A tyrosine juts from a helix of the Arm DNA-binding domain-containing protein of Mucilaginibacter, with a methionine one turn before it and an arginine one turn after. This helical face and a neighboring strand form the site for our binder, a 116-residue nanobody. All structures and binding verdicts here come from computation, with no experiment behind them.

Target sequence: MIEKSFGYFFFLKQTKNKCDDVRFIYLKITVNGKSNEISTKRKCEPSKWDARSGRVNGSNVATKELNRFLNVFAMQVYQAKRWLMENKKEVSAQALKEVMTGNYGKPRIIS

Starting nanobody: EVQLVESGGGLVQAGGSLRLSCAASGSFSSIIFMGWYRQAPGKQRVVVASISSEGDPLYSNSVKGRFTISRDNAKNTVYLQMNSLKPEDTAVYYCWLWDTDNNDYWGQGTQVTVSS

Predicted structure:
């Protein structure tokens, strides 16, 4: 029996403009060895980023709000995955990205 | 082995309130998300509310403003306060959690019935 693999993590995307002090936070989704990326459209200074946890270091209000946003963003990945499964659709990194970005042809995951 | 124990379901009149509880126990990695799904007869199971380990909630539109999700991390327990209940809220409510190893676990469900 082959176990399905599914994972995600947040990372800072390299920018083409090397002068930027901040980088965009992206979510990488991997399903059965195939990946896709979704921009969170949020930014973080590399010096404040903890690559191991995929979160921002610190305890000030702005840091807490950004980490809360990332927590909610991750919950939406799982909800997209569950929606695909409950509707008997194939779960792939591309399908998850499409559901999360509203491009799958369905307006919402929940009824 | 992981166990999710739900409680608080029952029969209630429309406009009434119920509070669901779900306690997680057993051998699992740290919990990232906990939440509630529900399944009405003949329908697919759908999300009601989810909550992060930091207490950040996410609600479906059908319950927003009426239901409140909360959690007690010390007890690995999630709560769902359901107010202004309607007959369309009638369903089996399932507790759910997701851990840091990408495992998910489900409770056996608790029946909520809202009479007119």
């Amino acid at each position: 029996m082959i176990e399905k693999s599914f994972g995600y993590f947040f990372f800072l995307k390299q920018t083409k403009n090397k002068c930027d002090d901040v980088r965009f936070i992206y979510l990488k989704i991997t399903v059965n060895g195939k990946s896709n990326e979704i921009s969170t459209k949020r930014k973080c200074e590399p010096s404040k980023w903890d690559a191991r946890s995929g979160r921002v270091n610190g305890s000030n209000v702005a840091t807490k709000e950004l980490n809360r946003f990332l927590n909610v963003f991750a919950m939406q990945v799982y909800q997209a995955k569950r929606w695909l499964m409950e509707n008997k659709k194939e779960v792939s990194a591309q399908a998850l990205k499409e559901v999360m970005t509203g491009n799958y042809g369905k307006p919402r995951i929940i009824s | 082995e992981v166990q999710l124990v739900e409680s608080g379901g029952g029969l209630v009149q429309a406009g009434g309130s119920l509070r669901l509880s779900c306690a997680a126990s057993g051998s699992f990695s740290s919990i990232i998300f906990m939440g509630w799904y529900r399944q009405a007869p003949g329908k697919q199971r759908v999300v009601v509310a989810s909550i992060s380990s930091e207490g950040d909630p996410l609600y479906s539109n059908s319950v927003k403003g009426r239901f409140t999700i909360s959690r007690d991390n010390a007890k690995n327990t999630v709560y769902l306060q359901m107010n202004s209940l309607k007959p369309e809220d009638t369903a089996v409510y399932y507790c759910w959690l997701w851990d840091t190893d990408n495992n998910d676990y489900w409770g056996q469900g608790t029946q909520v019935t809202v009479s007119s």

Numbering runs sequentially along each chain, without an antibody scheme. The tyrosine is the target's Y78, and the starting nanobody meets it with W96, W98 and D104 of CDR3. F33 in CDR1 rests on the target's A74 and M75, CDR2 reaches toward R68 and N71, and the framework covers the stretch from Q79 to N87. Every mutation is in the nanobody, and each design is built on the best design so far and compared with it.

## Design 1: W98→E

With W98→E, predicted affinity falls sharply. The CDR3 tryptophan lies against the target's F6 and Y78, and with glutamate there the model finds no reliable binding arrangement. In this setting, giving up a broad aromatic surface and adding a charge near D101 and D104 may cost too much.

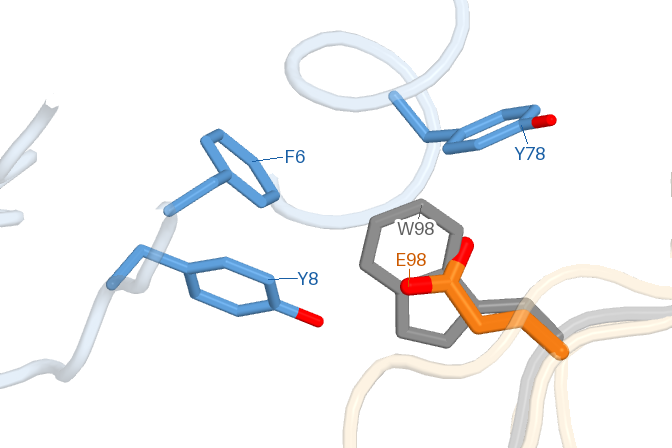
W98→E laid onto the earlier pose near target F6, Y8 and Y78, with the old side chain gray, the new one orange and target residues blue. In every panel, a dashed line is a polar contact in that particular model; the description keeps to bonds found in a majority of the models.

## Design 2: S52→T + P57→A + W98→F

S52→T + P57→A + W98→F leaves predicted affinity about level. In CDR2, T52 keeps serine's contact with the target's M75 and adds N71, while position 57 makes no lasting contact either way. F98 holds on to Y78 but lets go of F6. Small gains and losses may cancel, and the starting design stays.

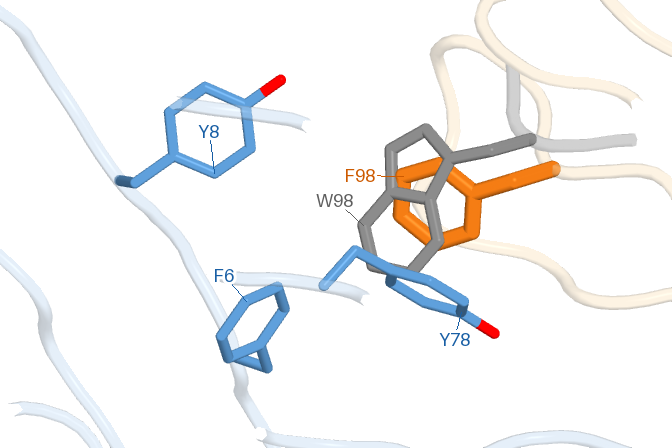
W98→F beside target F6, Y8 and Y78.

## Design 3: S52→M + Y59→K + N102→D

The combination S52→M + Y59→K + N102→D is far inferior by the score and yields no trustworthy complex. Methionine may crowd the spot where S52 meets the target's M75. Aspartate lacks the amide NH₂ that N102 may use in its hydrogen bond to the backbone of the target's F6. Y59 has no steady contact to lose, but the blame cannot be divided.

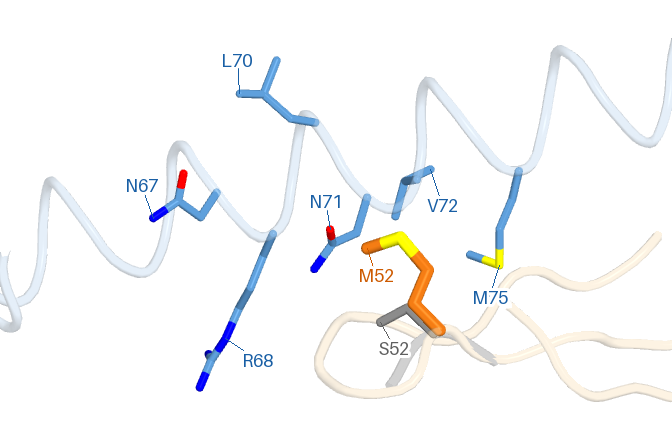
S52→M laid onto the earlier pose, among target N67, R68, L70, N71, V72 and M75.

## Design 4: D101→N

Predicted affinity hardly moves with D101→N. Neither side chain at this CDR3 position keeps in touch with the target, so the charge seems dispensable here. The mutation is not kept.

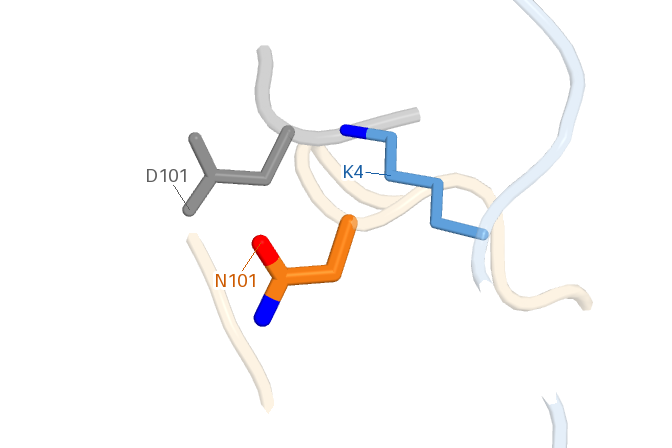
D101→N with target K4.

## Design 5: I32→L + D104→E

For I32→L + D104→E, predicted affinity rises. In CDR1, L32 settles against the target's Y78, where isoleucine had no regular partner. E104 preserves the salt bridge to the target's R82 but gives up aspartate's contacts with Y78, which now hydrogen-bonds to the nanobody's N102.

Both swaps keep the chemistry and alter the reach, plausibly improving the fit around the tyrosine, though neither can claim the gain alone. Both carry forward in the best design so far.

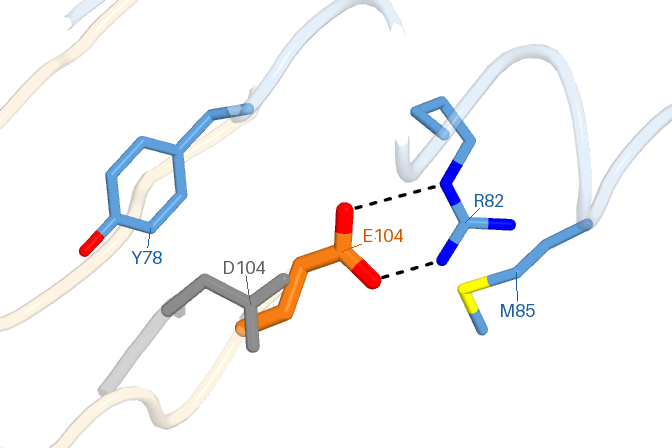
D104→E near target Y78, R82 and M85.

## Design 6: L58→Y + W96→P + N102→I

Predicted affinity decreases with L58→Y + W96→P + N102→I. Y58 in CDR2 extends leucine's contact with the target's V72 to Q76 and Q79, but CDR3 loses ground. P96 drops tryptophan's contact with Y78, and I102 only grazes F6 and Y78, unable to make asparagine's side-chain hydrogen bonds. W98 also leaves the target's K81. The losses around the tyrosine probably outweigh the wider CDR2 contact.

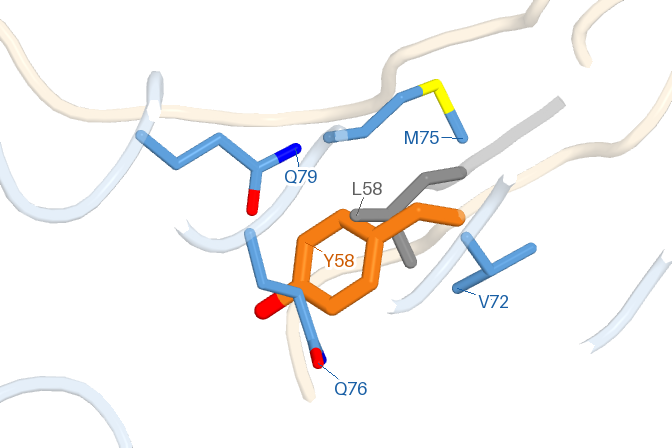
L58→Y alongside target V72, M75, Q76 and Q79.

## Design 7: D56→Q

D56→Q brings a steep fall in predicted affinity, and the complex can no longer be modelled with confidence. D56 in CDR2 nestles against the target's R68 and N71, forming a salt bridge with the first and a hydrogen bond with the second. Glutamine is neutral and one carbon longer, so lost charge, a poorer fit or both could be responsible.

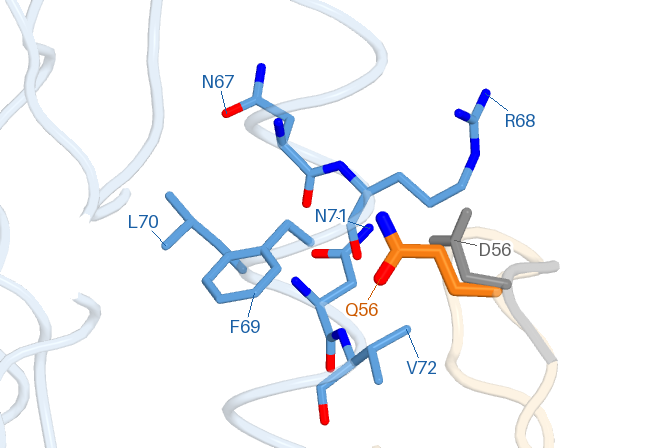
D56→Q laid onto the earlier pose, by target N67, R68, F69, L70, N71 and V72.

## Design 8: F33→L + L58→E + W98→L

Under F33→L + L58→E + W98→L, predicted affinity falls a long way, with no dependable placement on the target. Two aromatics shrink at once: F33, which covers the target's A74, M75 and Y78, and W98, which touches Y78 and K81. Meanwhile, a charge replaces the leucine against the target's nonpolar V72. Any of these, or their sum, could be at fault.

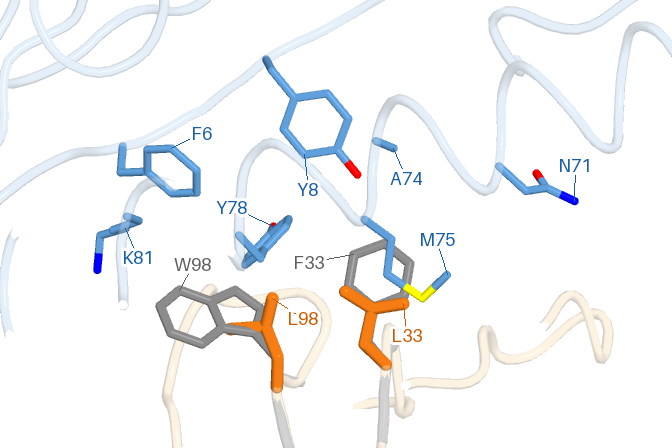
F33→L and W98→L laid onto the earlier pose, facing target F6, Y8, N71, A74, M75, Y78 and K81.

## Design 9: L32→I + E54→N

L32→I + E54→N is much inferior by the score, leaving the binding mode uncertain. The pair removes the leucine touching the target's Y78 and shortens and neutralizes the CDR2 glutamate that hydrogen-bonds to N71. The starting design accommodates I32, which casts some suspicion on N54, but neither mutation is isolated.

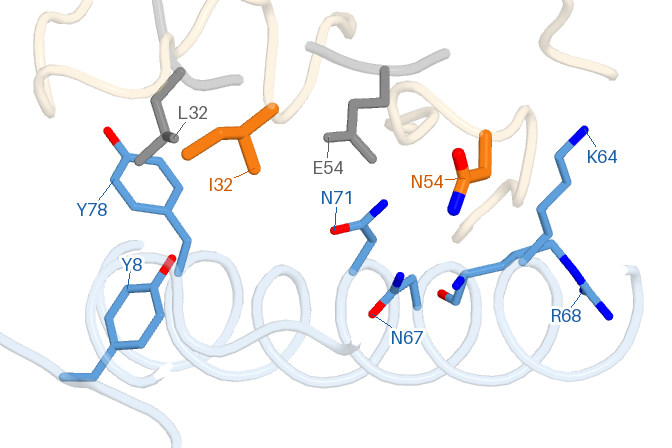
L32→I and E54→N with target Y8, K64, N67, R68, N71 and Y78.

## Design 10: L32→N + F33→L + W98→Q

Predicted affinity decreases greatly with L32→N + F33→L + W98→Q, and no convincing complex emerges. All three original side chains touch the target's Y78. Turning two into polar amides while trimming the third may strip too much nonpolar cover from its ring. Design 5 remains the best design so far.

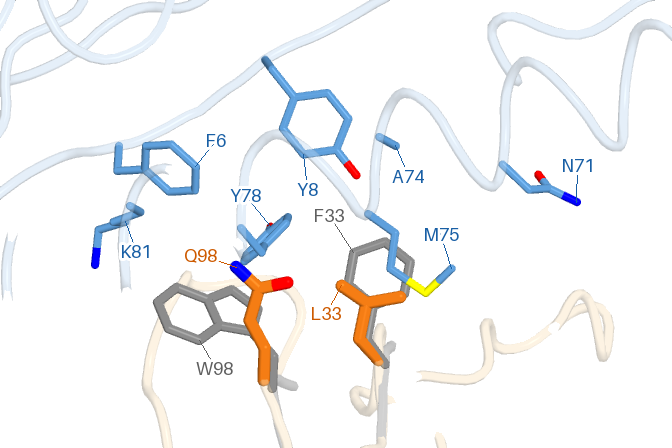
F33→L and W98→Q laid onto the earlier pose, near target F6, Y8, N71, A74, M75, Y78 and K81.

## Design 11: P57→T + W98→E + D101→N

With P57→T + W98→E + D101→N, predicted affinity increases. E98 lies against the target's Y78 and hydrogen-bonds to it, as suits a carboxylate beside a phenol. T57 only brushes V72 and M75, as proline did, and N101 stays clear of the target. Elsewhere, the nanobody's F33 gains N71, while L32 loses Y78 and S50 loses its hydrogen bond to Q79. Framework R45 trades its salt bridge with the target's E86 for a backbone hydrogen bond.

The same W98→E fares badly in design 1, so context matters. Perhaps N101 eases the crowding of negative charge in CDR3, or L32, T57 or E104 changes how the loops sit. All three mutations are kept.

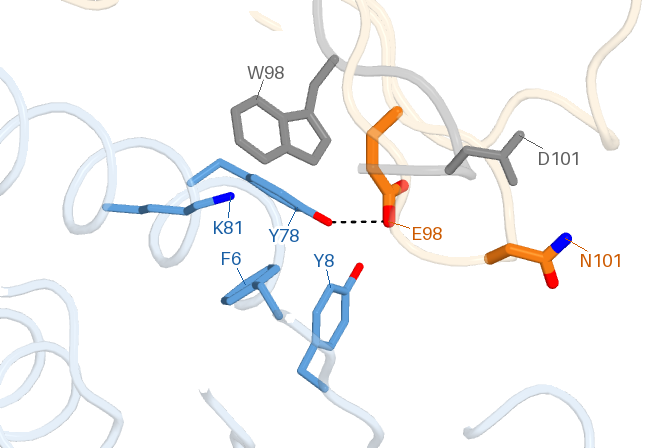
W98→E and D101→N near target F6, Y8, Y78 and K81.

## Design 12: F33→L

F33→L alone is superior by the score and becomes the best design so far. Leucine keeps the target's A74 and M75 while exchanging N71 for Y78. The nanobody's E98 now lies against Y8, L58 meets V72, and T57 gains a backbone hydrogen bond to R68.

The smaller hydrophobic side chain seems to let the surrounding loops settle closer. Its poor showing in designs 8 and 10 may therefore reflect the accompanying mutations or the earlier background.

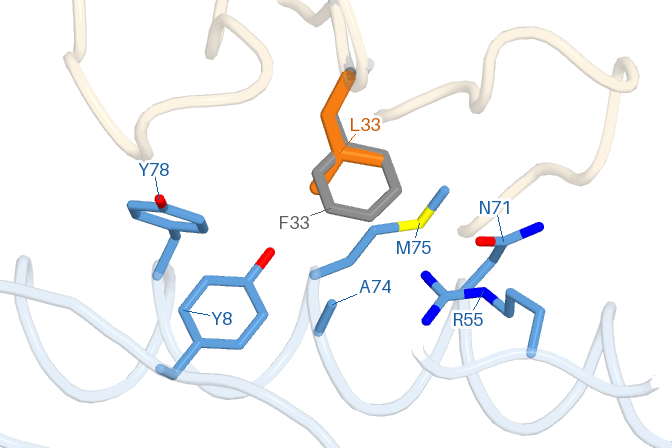
F33→L with target Y8, R55, N71, A74, M75 and Y78.

## Design 13: E54→W + D56→W + E98→M

E54→W + D56→W + E98→M makes predicted affinity fall heavily, and the model cannot settle on a complex. E54 and D56 both hydrogen-bond to the target's N71, and E98 does so to Y8 and Y78. All three carboxylates vanish, and two tryptophans probably overfill the polar corner by R68.

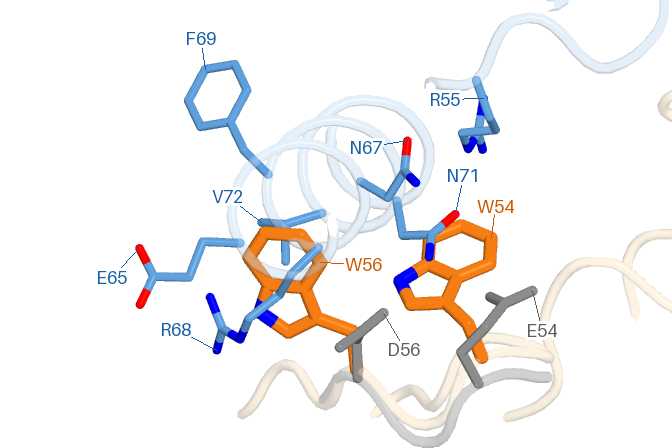
E54→W and D56→W laid onto the earlier pose, around target R55, E65, N67, R68, F69, N71 and V72.

## Design 14: E104→Q

Predicted affinity falls markedly with E104→Q. By now E104 rests on the target's Y78 and forms its salt bridge with K81. Glutamine hydrogen-bonds to Y78 but cannot make that ion pair, and the nanobody shifts: L33 leaves the target's A74 and Y78, Y37 leaves R82, and R38 comes near the like-charged R82. Since the two side chains are almost the same shape, the charge is probably what holds the register.

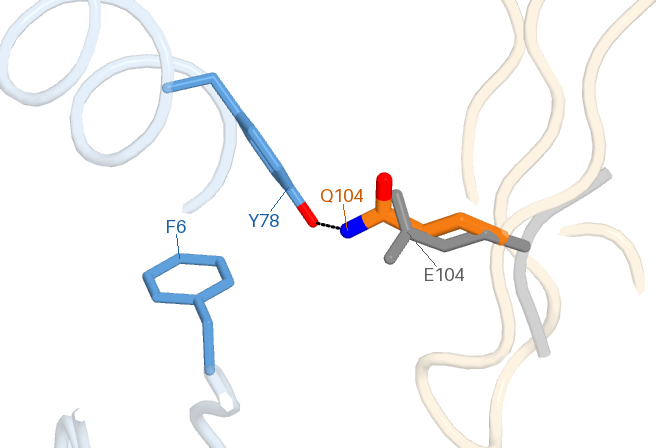
E104→Q near target F6 and Y78, with the old binder laid onto the new pose.

## Design 15: E104→M

E104→M also proves far inferior by the score, this time without a credible binding arrangement. Methionine could in principle lie on the target's Y78, but offers no charge to K81. Nonpolar contact alone appears insufficient here.

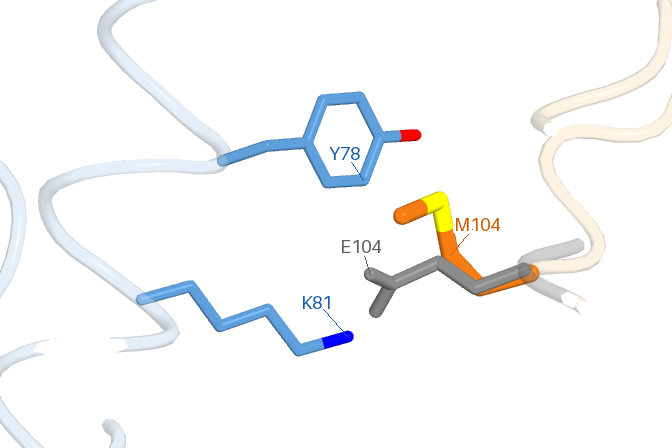
E104→M laid onto the earlier pose, beside target Y78 and K81.

## Design 16: D56→W + E104→P

For D56→W + E104→P, the decrease in predicted affinity is large and the nanobody's position is unresolved. A bulky ring replaces the aspartate that fits against the target's R68 and N71. Proline removes the salt bridge to K81 and constrains the CDR3 backbone. Given designs 7, 14 and 15, either could be enough.

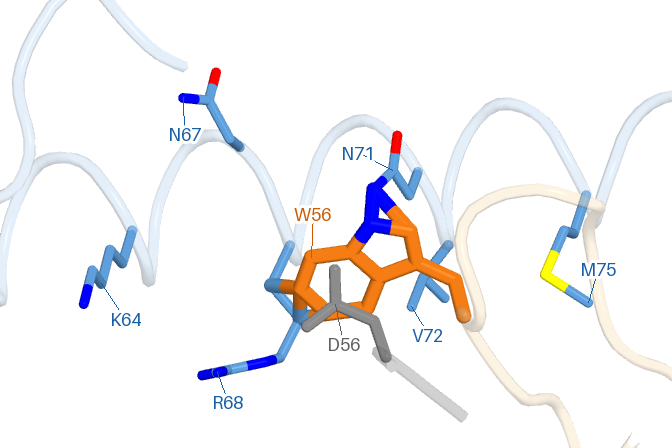
D56→W with target K64, N67, R68, N71, V72 and M75.

## Design 17: T57→S

T57→S makes essentially no difference to predicted affinity. Both residues form the same backbone hydrogen bond to the target's R68, so threonine's methyl group seems to matter little. T57 stays.

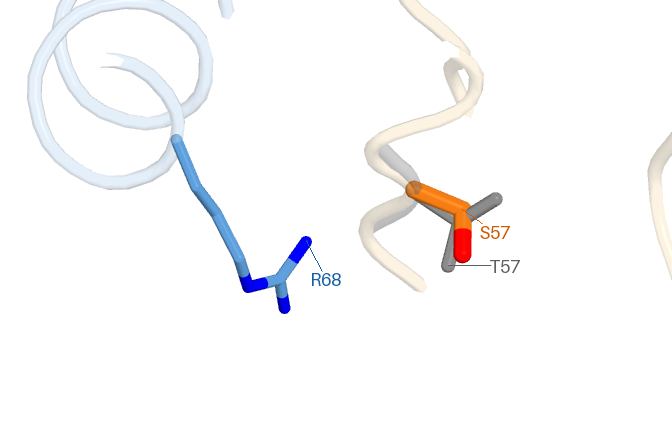
T57→S next to target R68.

## Design 18: L33→F + E98→F + E104→F

Predicted affinity falls steeply with L33→F + E98→F + E104→F, and no reliable complex forms in the model. Three residues touching the target's Y78 become phenylalanines, erasing E98's hydrogen bonds to Y8 and Y78 and E104's salt bridge to K81. Earlier designs accommodate F33 and F98, so position 104 or the combined bulk is the likelier problem.

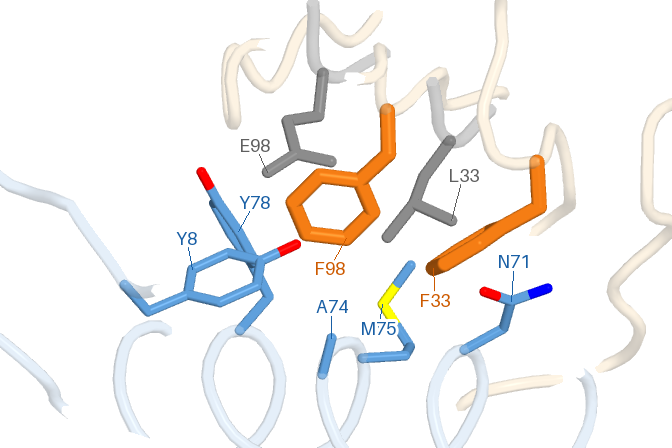
L33→F and E98→F among target Y8, N71, A74, M75 and Y78.

## Design 19: L33→W

L33→W is inferior by the score by a wide margin, with no well-defined binding mode. Leucine fits against the target's A74, M75 and Y78, where an indole probably lacks room. In this background the predictions follow size, with leucine ahead of phenylalanine and tryptophan faring very poorly.

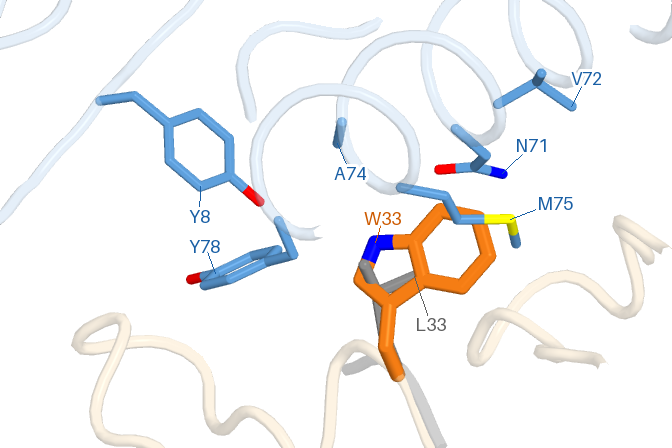
L33→W laid onto the earlier pose, against target Y8, N71, V72, A74, M75 and Y78.

## What this target wants

Design 12 is the best overall, carrying I32→L + F33→L + P57→T + W98→E + D101→N + D104→E. Its interface is confidently modelled, and its predicted affinity is far above that of the start.

Final nanobody: EVQLVESGGGLVQAGGSLRLSCAASGSFSSILLMGWYRQAPGKQRVVVASISSEGDTLYSNSVKGRFTISRDNAKNTVYLQMNSLKPEDTAVYYCWLEDTNNNEYWGQGTQVTVSS

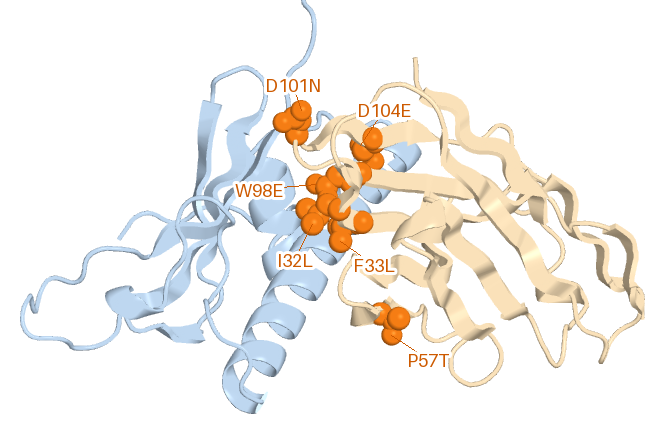
The final complex, with the target pale blue, the nanobody pale orange and side chains that differ from the start as orange spheres.

The predictions favor surrounding the target's Y78 with mixed chemistry. The nanobody's L33 and W96 supply nonpolar contact, while E98 hydrogen-bonds to both Y78 and Y8, and N102 bonds to the backbone of the neighboring strand. Position 33 does best with a moderately sized hydrophobic side chain. Glutamate at 98 is conditional, helping to form a better-scoring design only alongside other mutations.

They also favor acids at two nanobody positions: 104, within reach of the target's K81 or R82, and 56, where a short aspartate meets R68 and N71. E54 adds another hydrogen bond to N71, and L58 covers V72 and M75, though neither is tested alone. Framework Y37, Q44, R45, V47 and W106 cover the far end of the site and are never varied.

There is some latitude in threonine or serine at 57 and, in the starting background, aspartate or asparagine at 101. The predictions argue against neutralizing 104, replacing D56, putting tryptophan at 33 or stripping several contacts from the target's Y78 at once.